Designing a nanobody against a Rhodobacterales metal-binding protein

The target is a metal-binding protein from Rhodobacterales, or possibly one domain of it: MGDRITVCATCREGAGRALADHLREKGVAVRLVECLNACSAPLALAVTGEGKATYLFTGVDPEAQAEEVVAFAALYRDAPRGEVADARPCGNLRFCLRGRIPA

The starting nanobody and first reference, numbered sequentially along its chain: QLQLVETGGGLVKPGGSLRLSCVVSGFTSGIYFLAWVRQAPGKELEWVSTIFANFGATYYEDSVRGRFTISTDNAKNTLYLQMSSLKPEDTAVYYCARNLSFNYDDIKYFDPWGQGTQVTVSS

Predicted starting complex, target first:
Amino acid sequence: MGDRITVCATCREGAGRALADHLREKGVAVRLVECLNACSAPLALAVTGEGKATYLFTGVDPEAQAEEVVAFAALYRDAPRGEVADARPCGNLRFCLRGRIPA
Amino acid sequence: QLQLVETGGGLVKPGGSLRLSCVVSGFTSGIYFLAWVRQAPGKELEWVSTIFANFGATYYEDSVRGRFTISTDNAKNTLYLQMSSLKPEDTAVYYCARNLSFNYDDIKYFDPWGQGTQVTVSS
Repeated sequence: MGDRITVCATCREGAGRALADHLREKGVAVRLVECLNACSAPLALAVTGEGKATYLFTGVDPEAQAEEVVAFAALYRDAPRGEVADARPCGNLRFCLRGRIPA
Repeated sequence: QLQLVETGGGLVKPGGSLRLSCVVSGFTSGIYFLAWVRQAPGKELEWVSTIFANFGATYYEDSVRGRFTISTDNAKNTLYLQMSSLKPEDTAVYYCARNLSFNYDDIKYFDPWGQGTQVTVSS
């Protein structure tokens, strides 16, 4: 428990909010913020959890990739250290990866 | 069907240079998540380098950092490995592979693989 997705809405304000609402409907804890300092590639989101790896994604299409983010959140939840290796269930989301901090 | 074909291997003296090429065919989207892996005689596969071309990120195993450069040319559907300051311990079969993971060095999620090209560094 304690997993969180932080969604940046600076460049895609309405789309970020819609993604946040969708993720919340799927039981994902979400925080919507104005900036993740990744402004060159909107939309940005960060996935964190206590004692888990941290993932930064940028250039995420909040409409086309919403289900890919949901899939990642589920894999991340089920991985004790949040280490998601297999990117296939997440479709094109792997192309949005910009950073990973090991647990 | 996605296919990867390596070329550019050969015999070179220590301190020399080679450029390996990997031509990708059967591809329906850009060549974004590709890697080089090598296998020295009698050794296990060793990850060498990965490129995430969509973002321009490159990663290198410590022993090759500063000597090898990974790059792509999307117009030619080709992955490159520019190797310089070659050492006898770089002798191996070099494979290119597609990376299907969020990790840049997790070989078990690389698929498909090329057939490999031999690099021999010898006095």

All structures and changes in binding here are computed from modelled interfaces, not measured.

Problem: Binder S101, in CDR3, only grazes target A85 and A87. What does the edit S101Y do?

Solution: The variant is a far poorer predicted binder than the reference. It has no reliable pose, perhaps because a tyrosine ring needs more room than this spot offers.

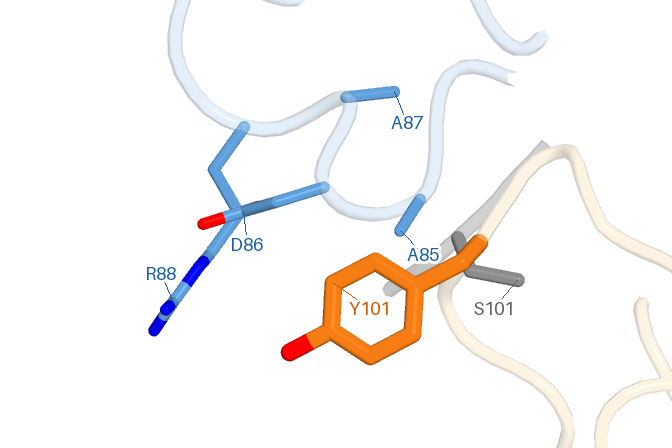
S101Y is shown with the old side chain in gray, the new one in orange, and target A85, D86, A87 and R88 in blue. Dashes in these pictures mark polar contacts in a single prediction; the text goes by what most predictions agree on, which may be fewer bonds.

Problem: S101L puts leucine in place of the same serine, beside target A85 and A87. How does it compare?

Solution: It is far inferior by the score, and its placement is uncertain. Leucine has no ring, so bulk or the missing serine hydroxyl is a likelier cause than aromaticity.

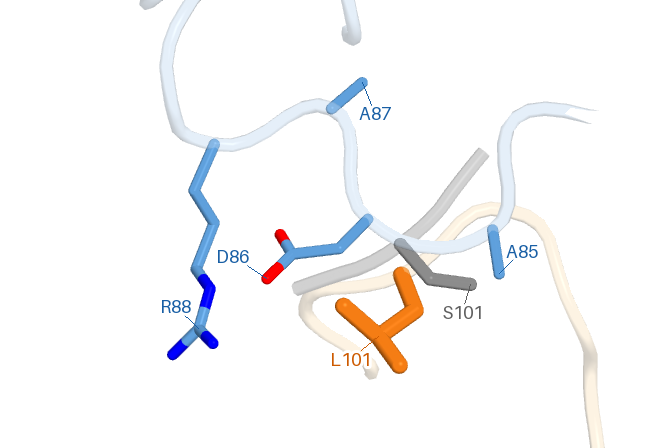
S101L is shown beside target A85, D86, A87 and R88.

Problem: Binder L100, in CDR3, rests against target R88 and shares a backbone hydrogen bond with target A87. What follows from L100E?

Solution: The edit is expected to hurt badly. No dependable pose emerges. Although glutamate could pair with arginine, this position seems to prefer a nonpolar side chain.

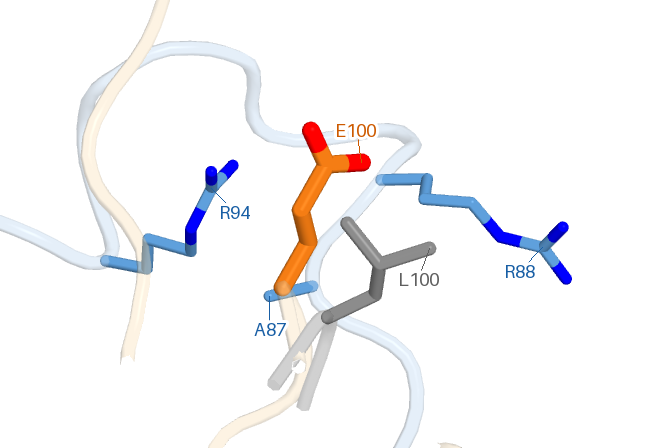
L100E is laid onto the reference pose, with target A87, R88 and R94.

Problem: Binder F102, in CDR3, sits among target Y55, F57, F72, V84, A87, C90, R94 and L97, its backbone hydrogen-bonded to that of target A85. How does F102V fare?

Solution: A much weaker binder is expected. The variant cannot be placed with confidence, and valine is probably too short to fill this largely hydrophobic pocket.

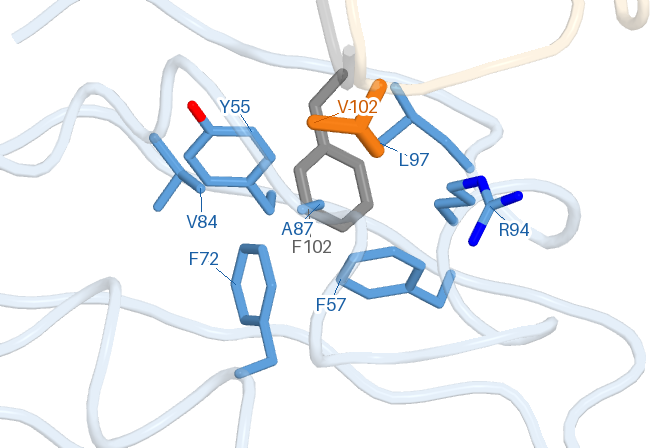
F102V is shown among target Y55, F57, F72, V84, A87, R94 and L97.

Problem: F102A leaves a methyl group where the ring occupies that pocket. What is the effect?

Solution: By the score, the variant is far inferior to the reference. Its pose is unresolved, and alanine would presumably leave most of the pocket empty.

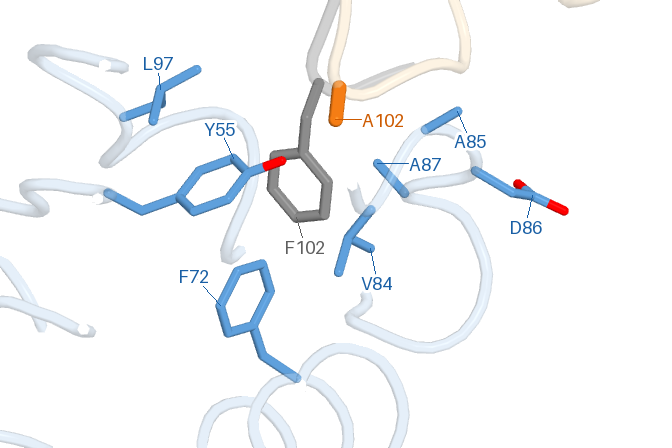
F102A is laid onto the reference pose, with target Y55, F72, V84, A85, D86, A87 and L97.

Problem: Binder D106, in CDR3, makes only faint contact with target A85. What happens with D106F?

Solution: This is a poorer predicted binder, though the drop is smaller than the earlier ones. There is no trustworthy pose, and the faint original contact does not explain the loss.

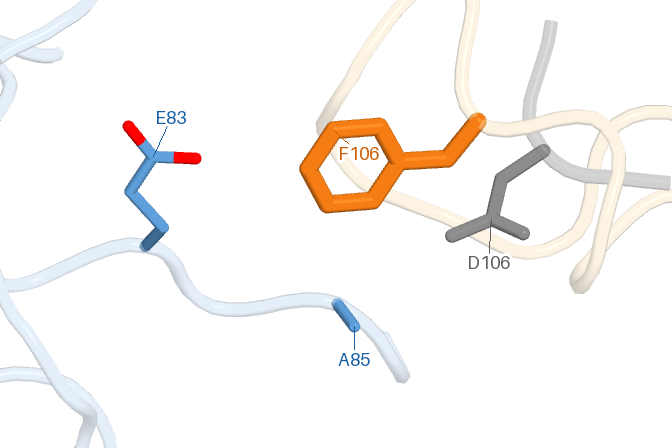
D106F is shown with target E83 and A85.

Problem: Binder N54, in CDR2, lies against target F95 and hydrogen-bonds to its backbone. What does N54K do?

Solution: The variant is a better predicted binder and becomes the reference. K54 gives up that bond and only brushes target T58, G59, F95 and C96, while binder N99 gains a backbone hydrogen bond to target R94. The benefit may therefore be indirect, through a small shift of the loops.

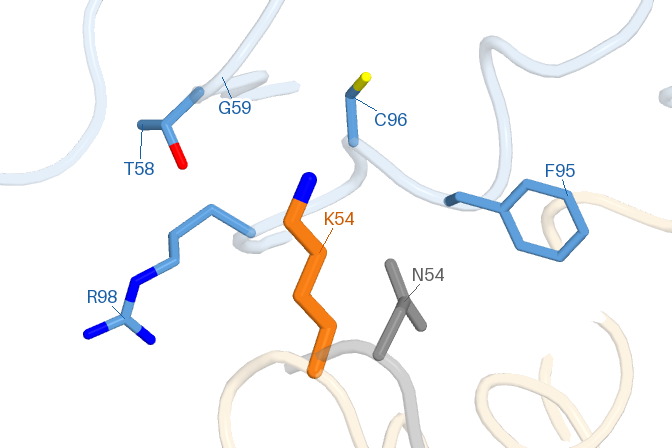
N54K is shown with target T58, G59, F95, C96 and R98.

Problem: Binder Y109, in CDR3, leans on target A85 and D86. With K54 in place, how does Y109T compare?

Solution: It is expected to be a much weaker binder. No clear pose is found, and threonine likely cannot reach the surface that the tyrosine ring covers.

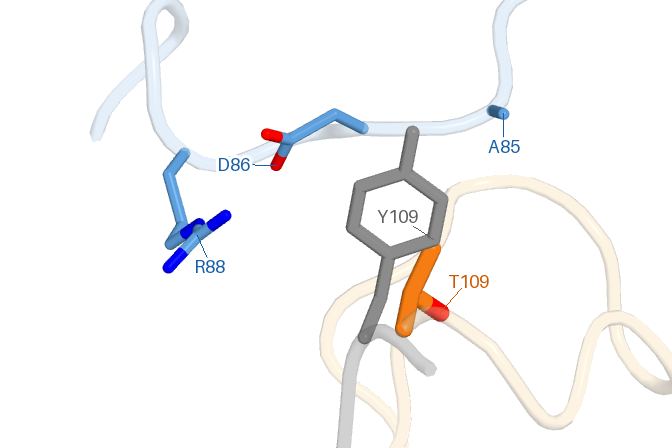
Y109T is shown with target A85, D86 and R88.

Problem: Binder S101 still lightly touches target A85 and A87. What comes of S101P?

Solution: The edit is expected to hurt greatly, and it leaves the binding geometry uncertain. Proline is compact, but it restricts the backbone and lacks both the amide hydrogen and the hydroxyl, any of which could matter here.

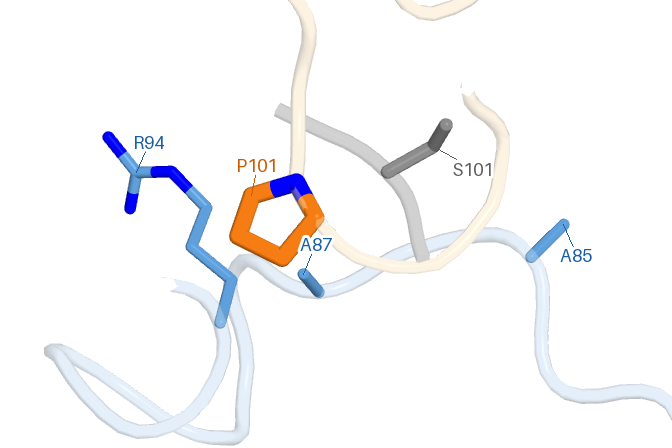
S101P is laid onto the reference pose, with target A85, A87 and R94.

Problem: The pocket around binder F102 now includes target L93 in place of Y55. F102Y adds a hydroxyl to the ring. What is the result?

Solution: The variant is a far poorer predicted binder, with no reliable pose. The pocket probably lacks either the space or a polar partner for a buried hydroxyl.

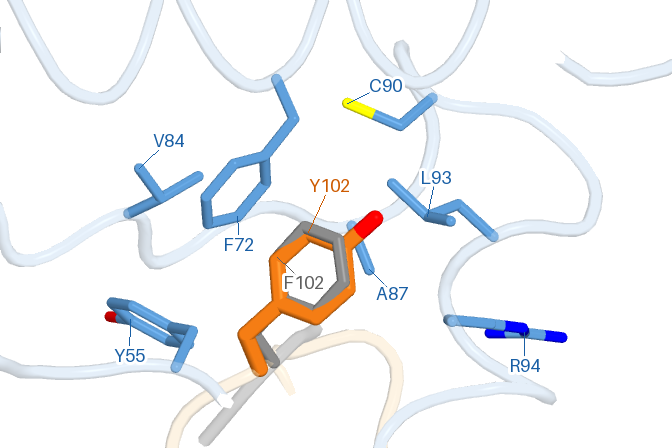
F102Y is shown among target Y55, F72, V84, A87, C90, L93 and R94.

Problem: Binder R98, in CDR3, lies close to target R94, another positive residue. How does R98N fare?

Solution: It is superior by the score, so the reference now carries N98 along with K54. The asparagine scarcely contacts target R94, which suggests that the gain comes from relieving charge repulsion.

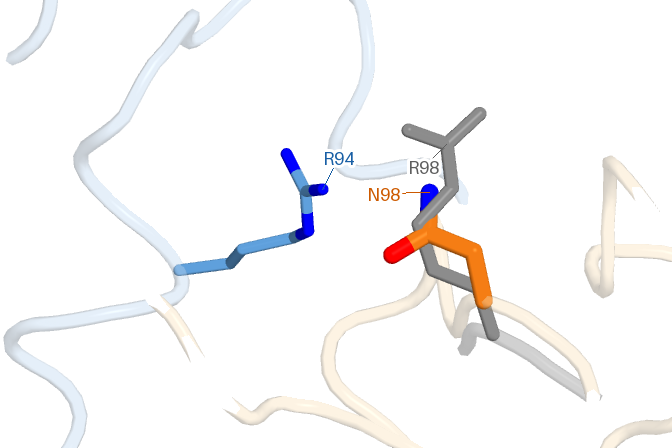
Binder R98N is shown with target R94.

Problem: Binder N103, in CDR3, hydrogen-bonds to target R100 in the starting design but now only skims it and target A85. What does N103W do?

Solution: A weaker binder is expected. The tryptophan settles against target R100 and binder F102 gains contact with target D86, but binder S101 loses a hydrogen bond to the target A85 backbone that is present in this reference. That loss may outweigh the added packing.

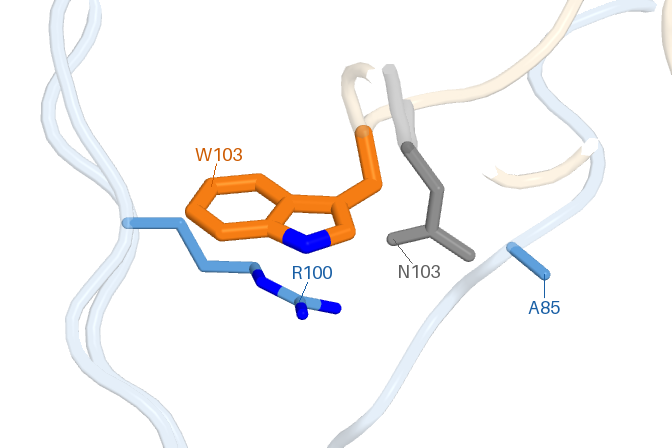
N103W is shown with target A85 and R100.

Problem: S101R replaces the binder serine that now bonds to the backbone of target A85. How does it compare?

Solution: The score puts it far below the reference, and no credible pose results. As with tyrosine and leucine, the side chain is probably too large, whatever attraction the nearby target D86 might offer.

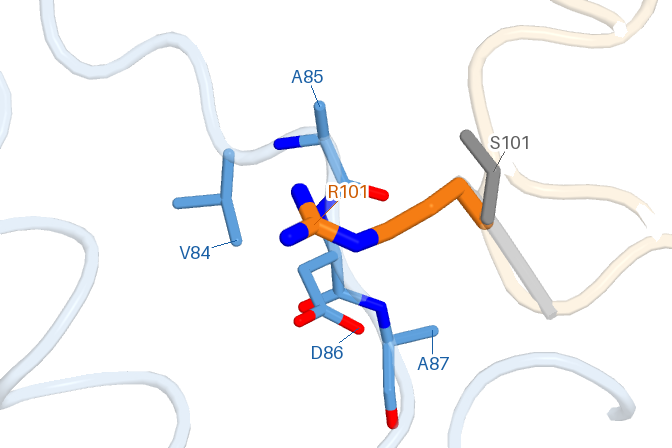
S101R is laid onto the reference pose, with target V84, A85, D86 and A87.

Problem: Binder L100 still meets target R88 and pairs its backbone with that of target A87. What follows from L100F?

Solution: The variant is a poorer predicted binder. F100 keeps both contacts and adds one with target D86, yet binder S101 again loses its bond to target A85. The ring seems to suit the site better than glutamate does, but may nudge its neighbour out of position.

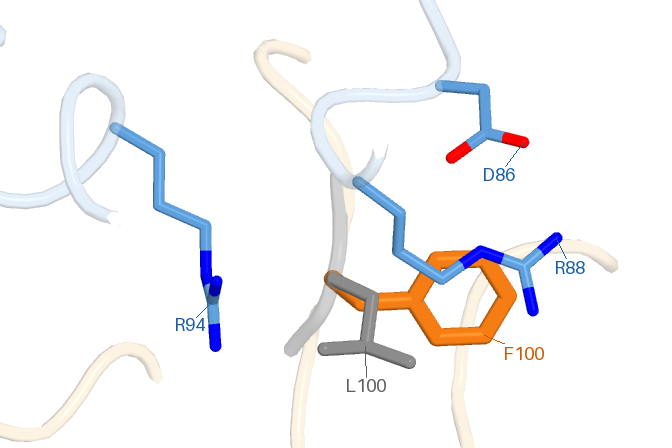
L100F is shown with target D86, R88 and R94.

Problem: Binder F102 remains enclosed by target residues including F57, F72, L93 and L97. What happens with F102R?

Solution: This edit is expected to hurt severely. The complex cannot be modelled with confidence, most likely because burying a charge among nonpolar side chains is costly.

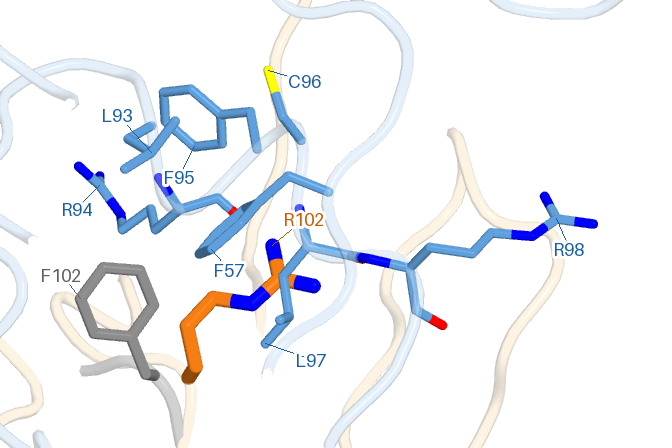
F102R is laid onto the reference pose, with target F57, L93, R94, F95, C96, L97 and R98.

Problem: Binder F52, in CDR2, has only a glancing contact with target L97. What does F52L do?

Solution: The variant is expected to be a stronger binder and becomes the reference. L52 fits against target F95, and binder F102 gains contact with target D86. The smaller side chain may let the binder seat more closely.

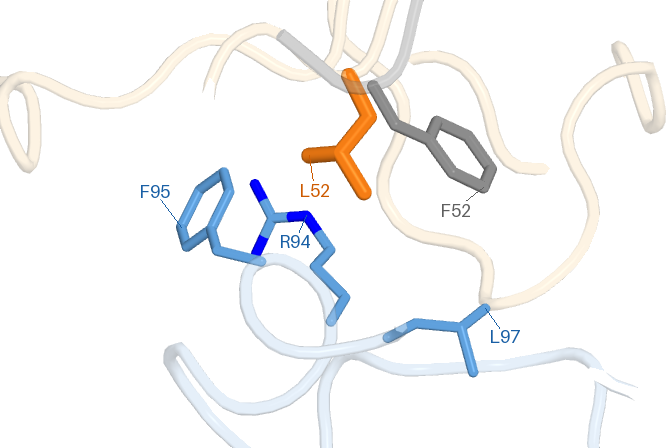
F52L is shown with target R94, F95 and L97.

The best design overall carries F52L, N54K and R98N. It has a confidently modelled interface and is a far better predicted binder than the start. Its sequence is: QLQLVETGGGLVKPGGSLRLSCVVSGFTSGIYFLAWVRQAPGKELEWVSTILAKFGATYYEDSVRGRFTISTDNAKNTLYLQMSSLKPEDTAVYYCANNLSFNYDDIKYFDPWGQGTQVTVSS

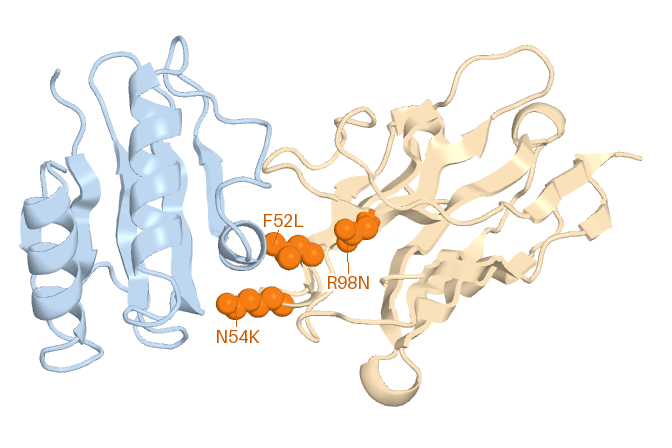
The whole final complex is shown with the target in pale blue, the binder in pale orange and the side chains that differ from the start as orange spheres.

The predictions favor a CDR3 anchored by phenylalanine at binder position 102, in the pocket lined by target F57, F72, V84, L93 and L97. Smaller, hydroxylated and charged replacements all score far worse. Beside it, leucine is preferred at 100 and serine at 101, so that this stretch can hydrogen-bond to the backbone of target A85 and A87. Binder Y109 covers target A85 and D86 and appears to need its large side chain.

Around target F95, the favored design gathers binder S29, I31, F33 and L52, with leucine preferred to phenylalanine at 52. Nearby, binder F55 lies on target C96, L97 and R98, and binder K54 ends up hydrogen-bonded to the backbone of target G59. The predictions also favor neutral asparagine over arginine at binder position 98, facing target R94. They argue against aromatic rings at binder positions 100, 101, 103 and 106, even where a ring adds packing.